Client: The target is an S-layer family protein from Thermosediminibacter litoriperuensis, or possibly one domain of it: MGVSRQEMAAVLVRAMNLEKEAALMSDSEVESLLAFKDESEIEPWAMKYVAAAVKYGLIKGNPDGTFGSKDFTRRDQAAAVIFRLLKQKRRV

The starting minibinder is: SNAFGFKILEEMLKQVIKKIKKIKKLLKAGDKDEKKYNKIFKKMMKVFNKAAEKLKNEPKFKEVVDMFKEEAKIAFKELMEEIKAAQ

Predicted complex (target, then binder):
Amino acid sequence: MGVSRQEMAAVLVRAMNLEKEAALMSDSEVESLLAFKDESEIEPWAMKYVAAAVKYGLIKGNPDGTFGSKDFTRRDQAAAVIFRLLKQKRRV
Amino acid sequence: SNAFGFKILEEMLKQVIKKIKKIKKLLKAGDKDEKKYNKIFKKMMKVFNKAAEKLKNEPKFKEVVDMFKEEAKIAFKELMEEIKAAQ
């Protein structure tokens, strides 16, 4: 059993010290950031973590418009995190 | 739940992010001294190795550490090739 994508989002937000920013997001901002076909599968505890992870470029939705919150994190997803952190131009 | 595994993973990623920020600072400065980048990357590998050791009895979390470690090696190799090409 692996680490799910919503669990990975939470770990990344915590590792980036973005928990305060996540907690301060309005419900409307969270709703706009979580505009995935499968947003209802994101557990309530994870919603602000996933939204913050998307907002700050730590994780992306899938090409088919889903997030896949319960799927396990794959190698290509881990690669994308490392590449985005290295190539990110904004201060984080 | 597995609070220990998530704690070690979070601590590892905090340290990896610190190393990435140092690499980005060198890139922003236009620093082309490969020895400086290699030194930071060597420290990053130590971070992954320490986390993997702490998680030796937590295979699902150790697998995640090993995935990050391998992908960081690939990304770093590509970065060094770009720095050499800009010389």
């Amino acid at each position: 059993m692996g680490v799910s994508r919503q669990e990975m989002a939470a770990v990344l937000v915590r590792a980036m010290n973005l928990e305060k920013e996540a907690a301060l997001m309005s419900d409307s901002e969270v709703e706009s950031l979580l505009a995935f076909k499968d947003e209802s599968e994101i557990e309530p505890w994870a919603m602000k973590y996933v939204a913050a992870a998307v907002k700050y470029g730590l994780i992306k939705g899938n090409p088919d418009g889903t997030f896949g919150s319960k799927d396990f994190t794959r190698r290509d997803q881990a690669a994308a995190v490392i590449f985005r952190l290295l190539k990110q131009k904004r201060r984080v | 739940s597995n609070a220990f595994g998530f704690k070690i993973l979070e601590e590892m990623l905090k340290q990896v992010i610190k190393k990435i920020k140092k690499i980005k600072k060198l890139l922003k400065a236009g620093d082309k001294d490969e020895k400086k980048y290699n030194k930071i990357f060597k420290k990053m590998m130590k971070v992954f190795n320490k986390a993997a050791e702490k998680l030796k009895n937590e295979p699902k979390f150790k697998e995640v550490v090993d995935m990050f470690k391998e992908e960081a090696k690939i990304a770093f190799k590509e970065l060094m090739e770009e720095i050499k090409a800009a010389q």

Where do they meet?

Consultant: Binder helices 1 and 3 cover a largely hydrophobic surface, including target V3, M8, V11, A15 and the stretch from A78 to L86, bordered by charged E7, R14 and R75. The structures are computed, and every effect on binding comes from calculation rather than experiment.

Client: Each step starts from the best design so far, the parent sequence. Do E to L at position 10 and E to N at position 71 favour binding or disfavour it?

Consultant: Neither, the prediction suggests. The binder gives up salt bridges to target R14 and R75. L10 lies against target V11, R14 and A15, which may compensate, while N71 retains A79.

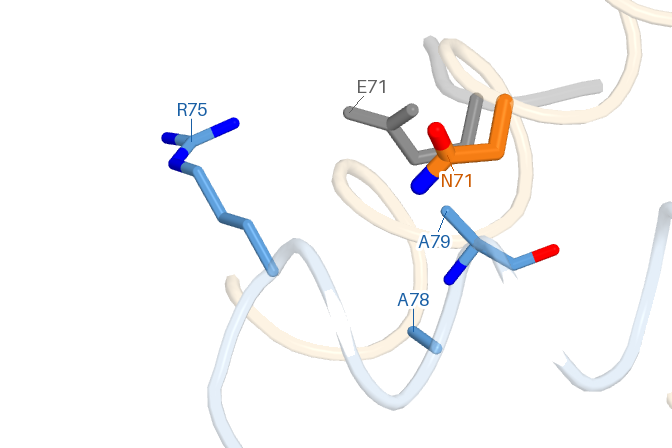
E to N at binder position 71 near target R75, A78 and A79, with the old side chain gray, the new orange and target residues blue. The close-ups each come from a single predicted structure, whose polar contacts are dashed; a bond that most other predictions lack is treated as absent in the text.

Client: Weaker or stronger with I to P at position 20 and M to F at position 67?

Consultant: Much weaker, as modelled. P20 scarcely reaches target L85 and L86, where isoleucine rested, F67 loses target R74, and the binder shifts. Proline plausibly disrupts helix 1, though either replacement could contribute.

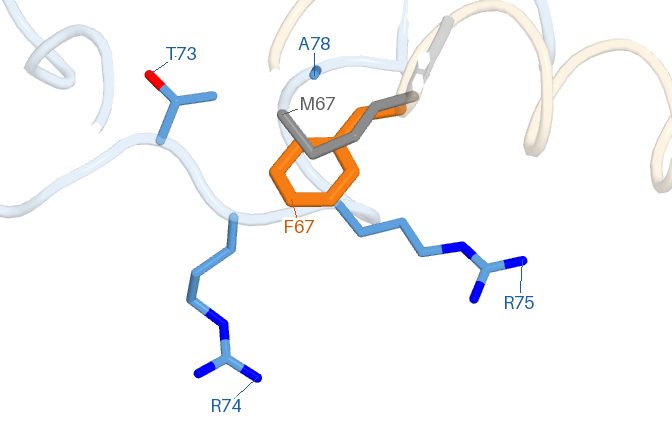
M to F at binder position 67, with target T73, R74, R75 and A78.

Client: Would E to R at position 10 alone improve our hit?

Consultant: No, it is a predicted setback. The salt bridge to target R14 gives way to two neighbouring positive charges, which probably repel.

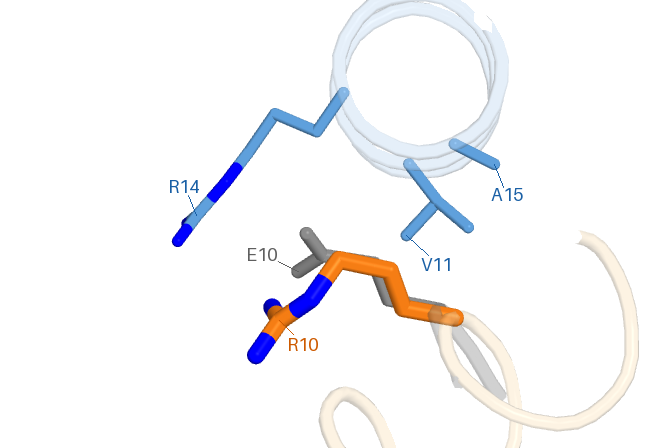
E to R at binder position 10, with target V11, R14 and A15.

Client: Does F to D at position 6 outperform the parent sequence?

Consultant: No, it is expected to underperform. F6 covers target V3, E7 and V11. Aspartate loses V3 and puts a negative charge beside E7, apparently a poor substitute for a large nonpolar ring.

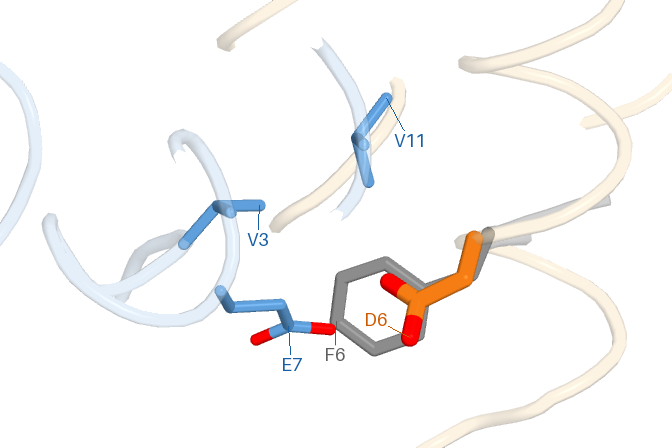
F to D at binder position 6, with target V3, E7 and V11.

Client: Does E to Q at position 82 favour binding or disfavour it?

Consultant: Neither, in the model. Binder E82 only grazes target K87 and glutamine finds no lasting partner, so little seems at stake.

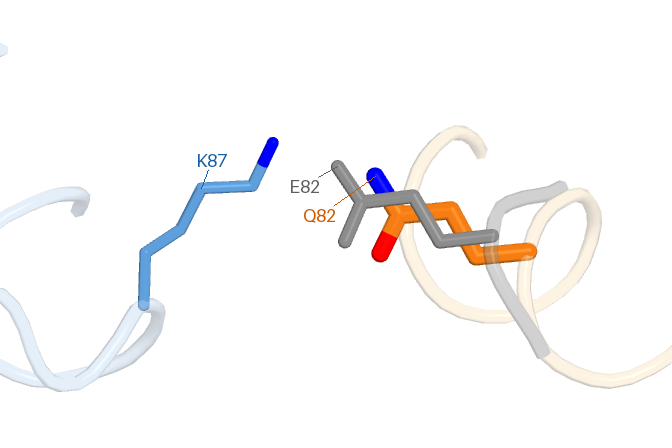
E to Q at binder position 82, with target K87.

Client: Weaker or stronger with I to L at position 23?

Consultant: Neither, by prediction. These similar side chains both just brush target L86.

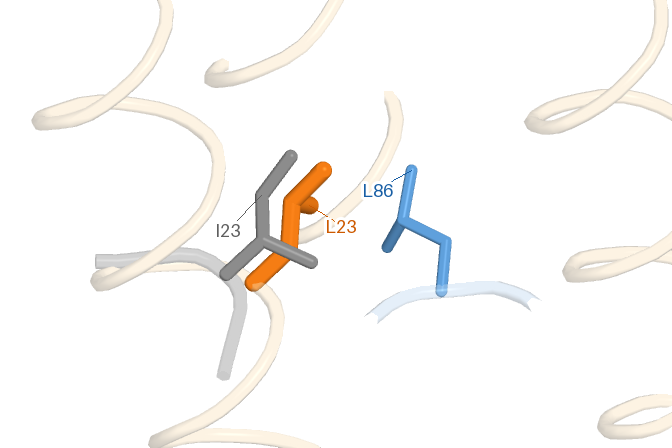
I to L at binder position 23, with target L86.

Client: Would E to R at position 71 be an improvement?

Consultant: No, a lateral change is predicted. Arginine loses target A78 and the salt bridge to R75, but hydrogen-bonds to the backbone of A79. That bridge looks dispensable.

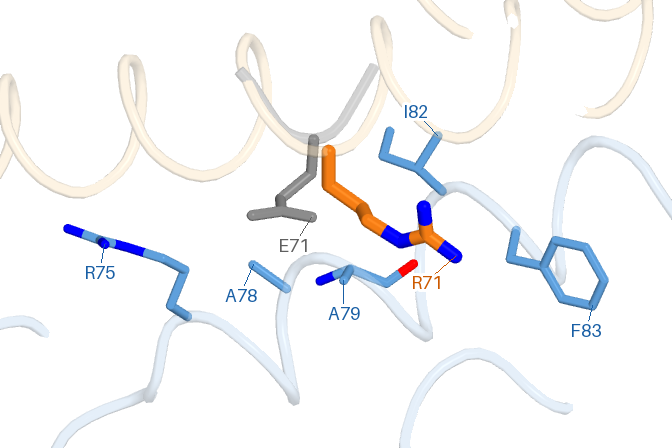
E to R at binder position 71, with target R75, A78, A79, I82 and F83.

Client: With K to F at position 19 and D to E at position 66, do we outperform the parent sequence?

Consultant: No, they are expected to perform alike. Neither position holds a contact with the target, before or after.

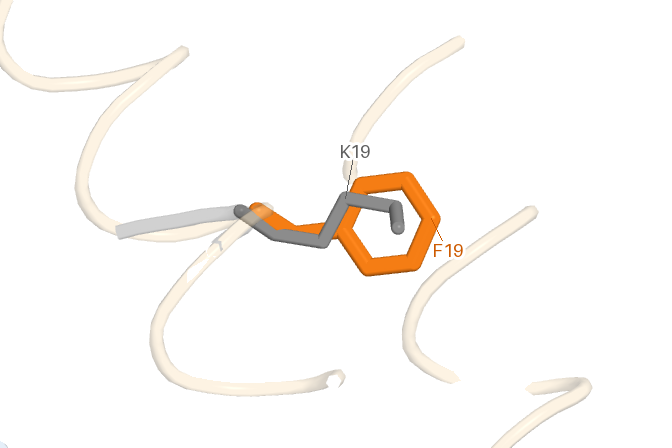
K to F at binder position 19, with no target residue near enough to draw.

Client: Does K to R at position 60 favour binding or disfavour it?

Consultant: The prediction favours it, and this becomes the parent sequence. Like lysine, arginine lies along target M1 and G2, but it adds a hydrogen bond to the G2 backbone and a salt bridge to E7. Its broad guanidinium group can serve several partners at once, which likely explains the gain.

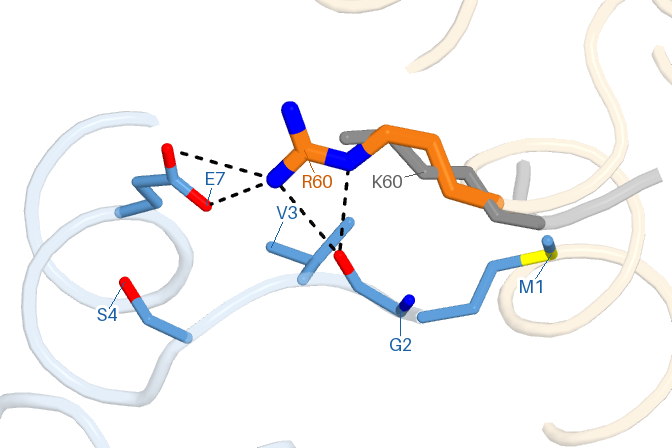
K to R at binder position 60, with target M1, G2, V3, S4 and E7.

Client: Weaker or stronger with F to L at position 61 and F to M at position 68?

Consultant: Weaker, as computed. L61 still meets target V3. However, F68 spans target M8, A78, V81 and I82, and methionine keeps only M8. That makes position 68 the likelier cause, though it is not isolated.

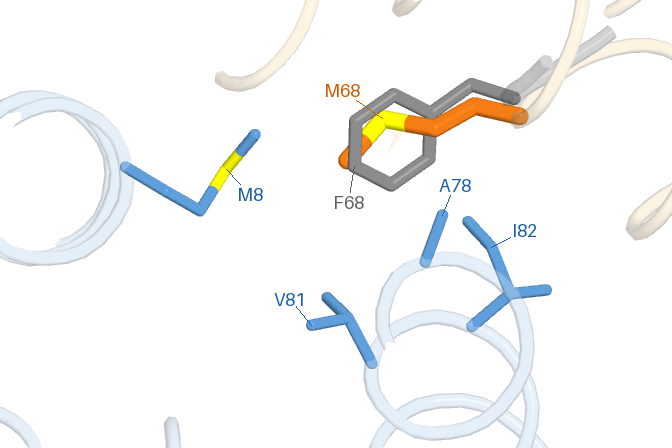
F to M at binder position 68, with target M8, A78, V81 and I82.

Client: Would R to W at position 60 and E to R at position 63 improve our hit?

Consultant: No, a large setback is predicted. Tryptophan stays against target M1 and G2 but loses the hydrogen bond and the E7 salt bridge. R63 also drops the glutamate's faint contact with M1 and G2, so both replacements may matter.

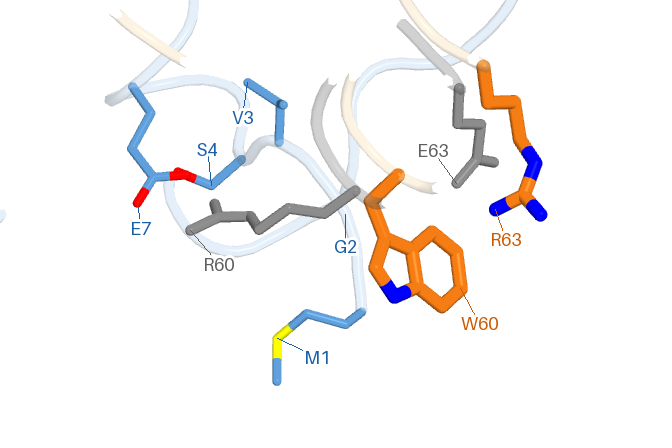
R to W at binder position 60 and E to R at 63, with target M1, G2, V3, S4 and E7.

Client: Does the variant with F to V at position 6 and F to L at position 68 outperform the parent sequence?

Consultant: No, it underperforms badly in the model. V6 leaves target E7 and hardly reaches V11, while L68 keeps A78 and I82 but loses M8 and V81. Both remain hydrophobic, so lost size and shape probably matter.

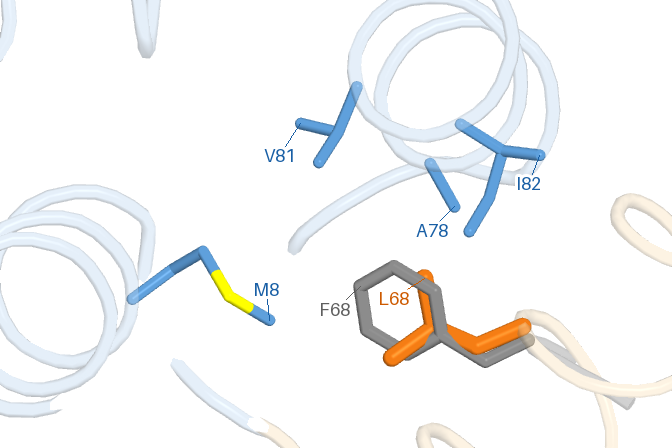
F to L at binder position 68, with target M8, A78, V81 and I82.

Client: Do I to L at position 20 and E to K at position 81 favour binding or disfavour it?

Consultant: They are predicted to favour it, and both enter the parent sequence. L20 sits against target L85 and L86 as isoleucine did, and binder I23 now settles onto L86. Position 81 stays clear of the target. Leucine may fit better, but the credit cannot be divided.

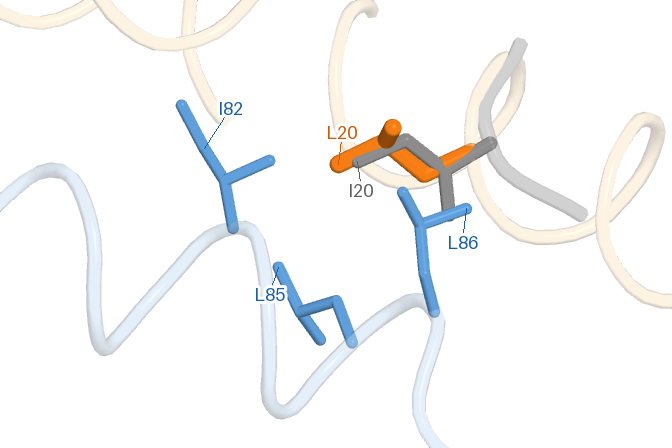
I to L at binder position 20, with target I82, L85 and L86.

Client: Weaker or stronger with L to R at position 27?

Consultant: Neither, as modelled. Leucine has no regular partner, whereas arginine hydrogen-bonds to the backbone of target L86 and K87 and touches Q88. Binder K24 ends up near the like charge of K87, perhaps cancelling the benefit.

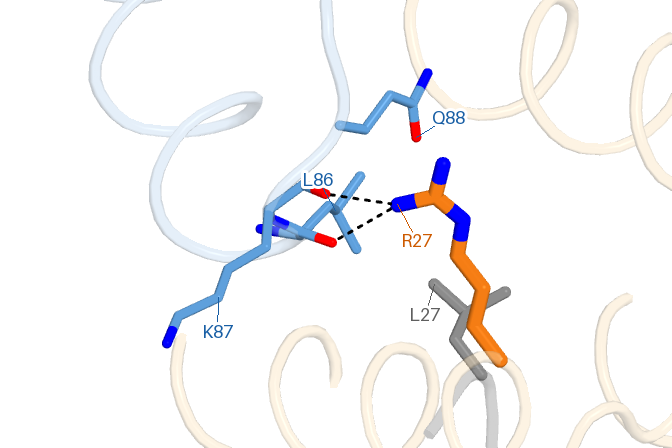
L to R at binder position 27, with target L86, K87 and Q88.

Client: Would F to I at position 68 and A to I at position 72 be an improvement?

Consultant: No, we should expect a setback. I68 loses target M8 and V81 and only skims A78 and I82. I72 presses on I82 more than alanine does, but seemingly cannot make up for the ring.

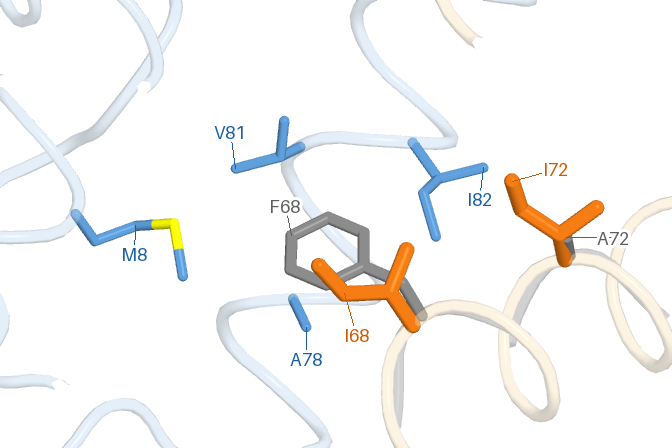
F to I at binder position 68 and A to I at 72, with target M8, A78, V81 and I82.

Client: With E to A at position 71 and K to R at position 84, do we outperform the parent sequence?

Consultant: Yes, in the prediction, so both are carried forward. A71 keeps target A79 while losing A78 and the R75 salt bridge, and position 84 remains out of contact. Elsewhere, binder K24 regains a hydrogen bond to the target L85 backbone. Alanine suits helices, but the contacts do not clearly explain the gain or assign it to either replacement.

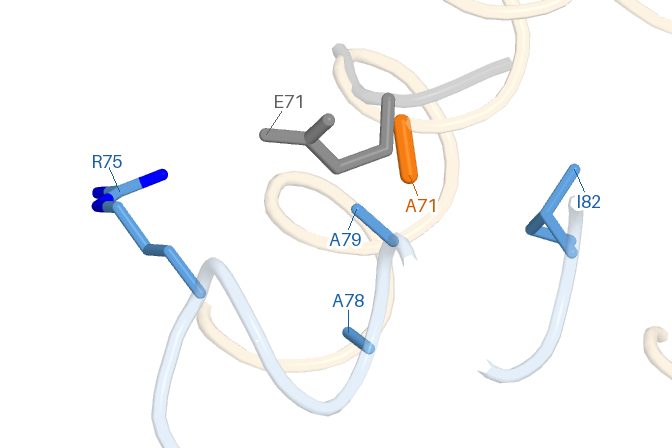
E to A at binder position 71, with target R75, A78, A79 and I82.

Client: Does E to P at position 10 favour binding or disfavour it?

Consultant: The model disfavours it. Proline meets target V11, R14 and A15 and loses the salt bridge. Leucine did likewise in a pair with no predicted cost, so strain on helix 1 is the likelier explanation.

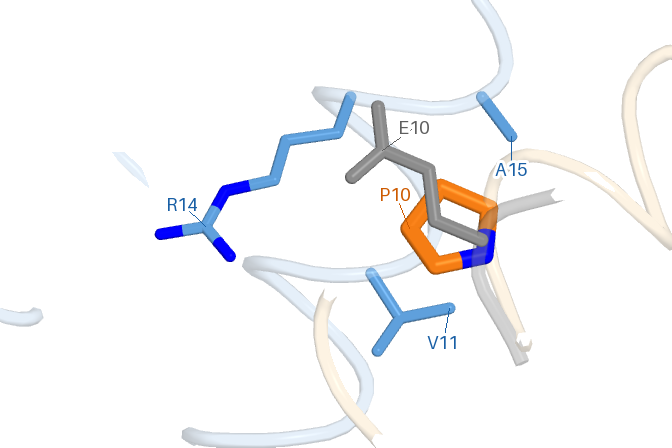
E to P at binder position 10, with target V11, R14 and A15.

Client: Weaker or stronger with L to F at position 20?

Consultant: Neither, by the calculation. The ring adds target I82 to L85 and L86, but binder I23 slips off L86 and M67 off R74, possibly offsetting it.

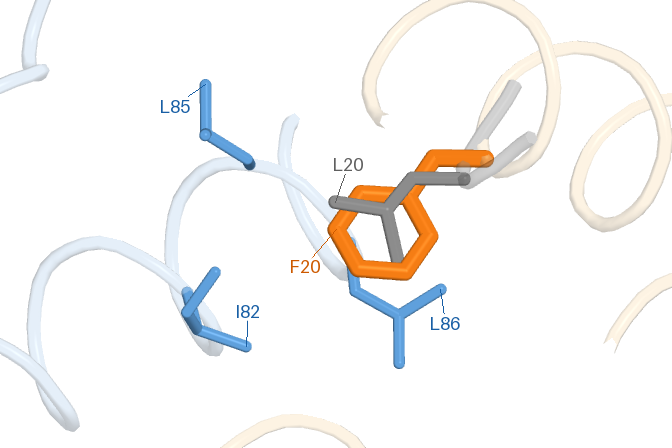
L to F at binder position 20, with target I82, L85 and L86.

Client: Which design comes out best?

Consultant: The one carrying L20, R60, A71, K81 and R84, predicted to bind far better than the start, with a confidently modelled interface: SNAFGFKILEEMLKQVIKKLKKIKKLLKAGDKDEKKYNKIFKKMMKVFNKAAEKLKNEPRFKEVVDMFKEAAKIAFKELMKEIRAAQ

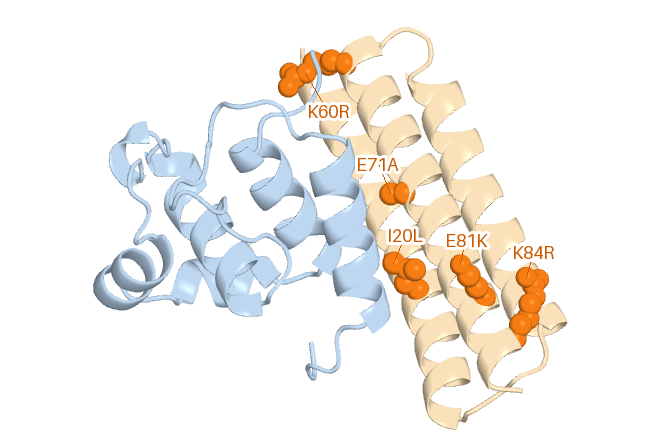
The final complex, with the target pale blue, the binder pale orange and side chains that differ from the start as orange spheres.

Client: So what does this target want from a binder?

Consultant: The predictions favour arginine at binder position 60, linking target G2 and E7; it is the only gain traced to a single replacement. They favour phenylalanine at 68, across target M8, A78, V81 and I82, and at 6, beside V3 and E7, although the evidence at 68 comes entirely from paired replacements. Position 20 suits a sizeable hydrophobic residue, such as leucine or phenylalanine, against target L85 and L86. Glutamate at 10 complements target R14, while 71 can be as small as alanine and needs no salt bridge.

They argue against proline within helix 1, like charges facing target E7 or R14, and smaller side chains at 6 and 68. Extra contacts at the rim do not by themselves promise stronger predicted binding.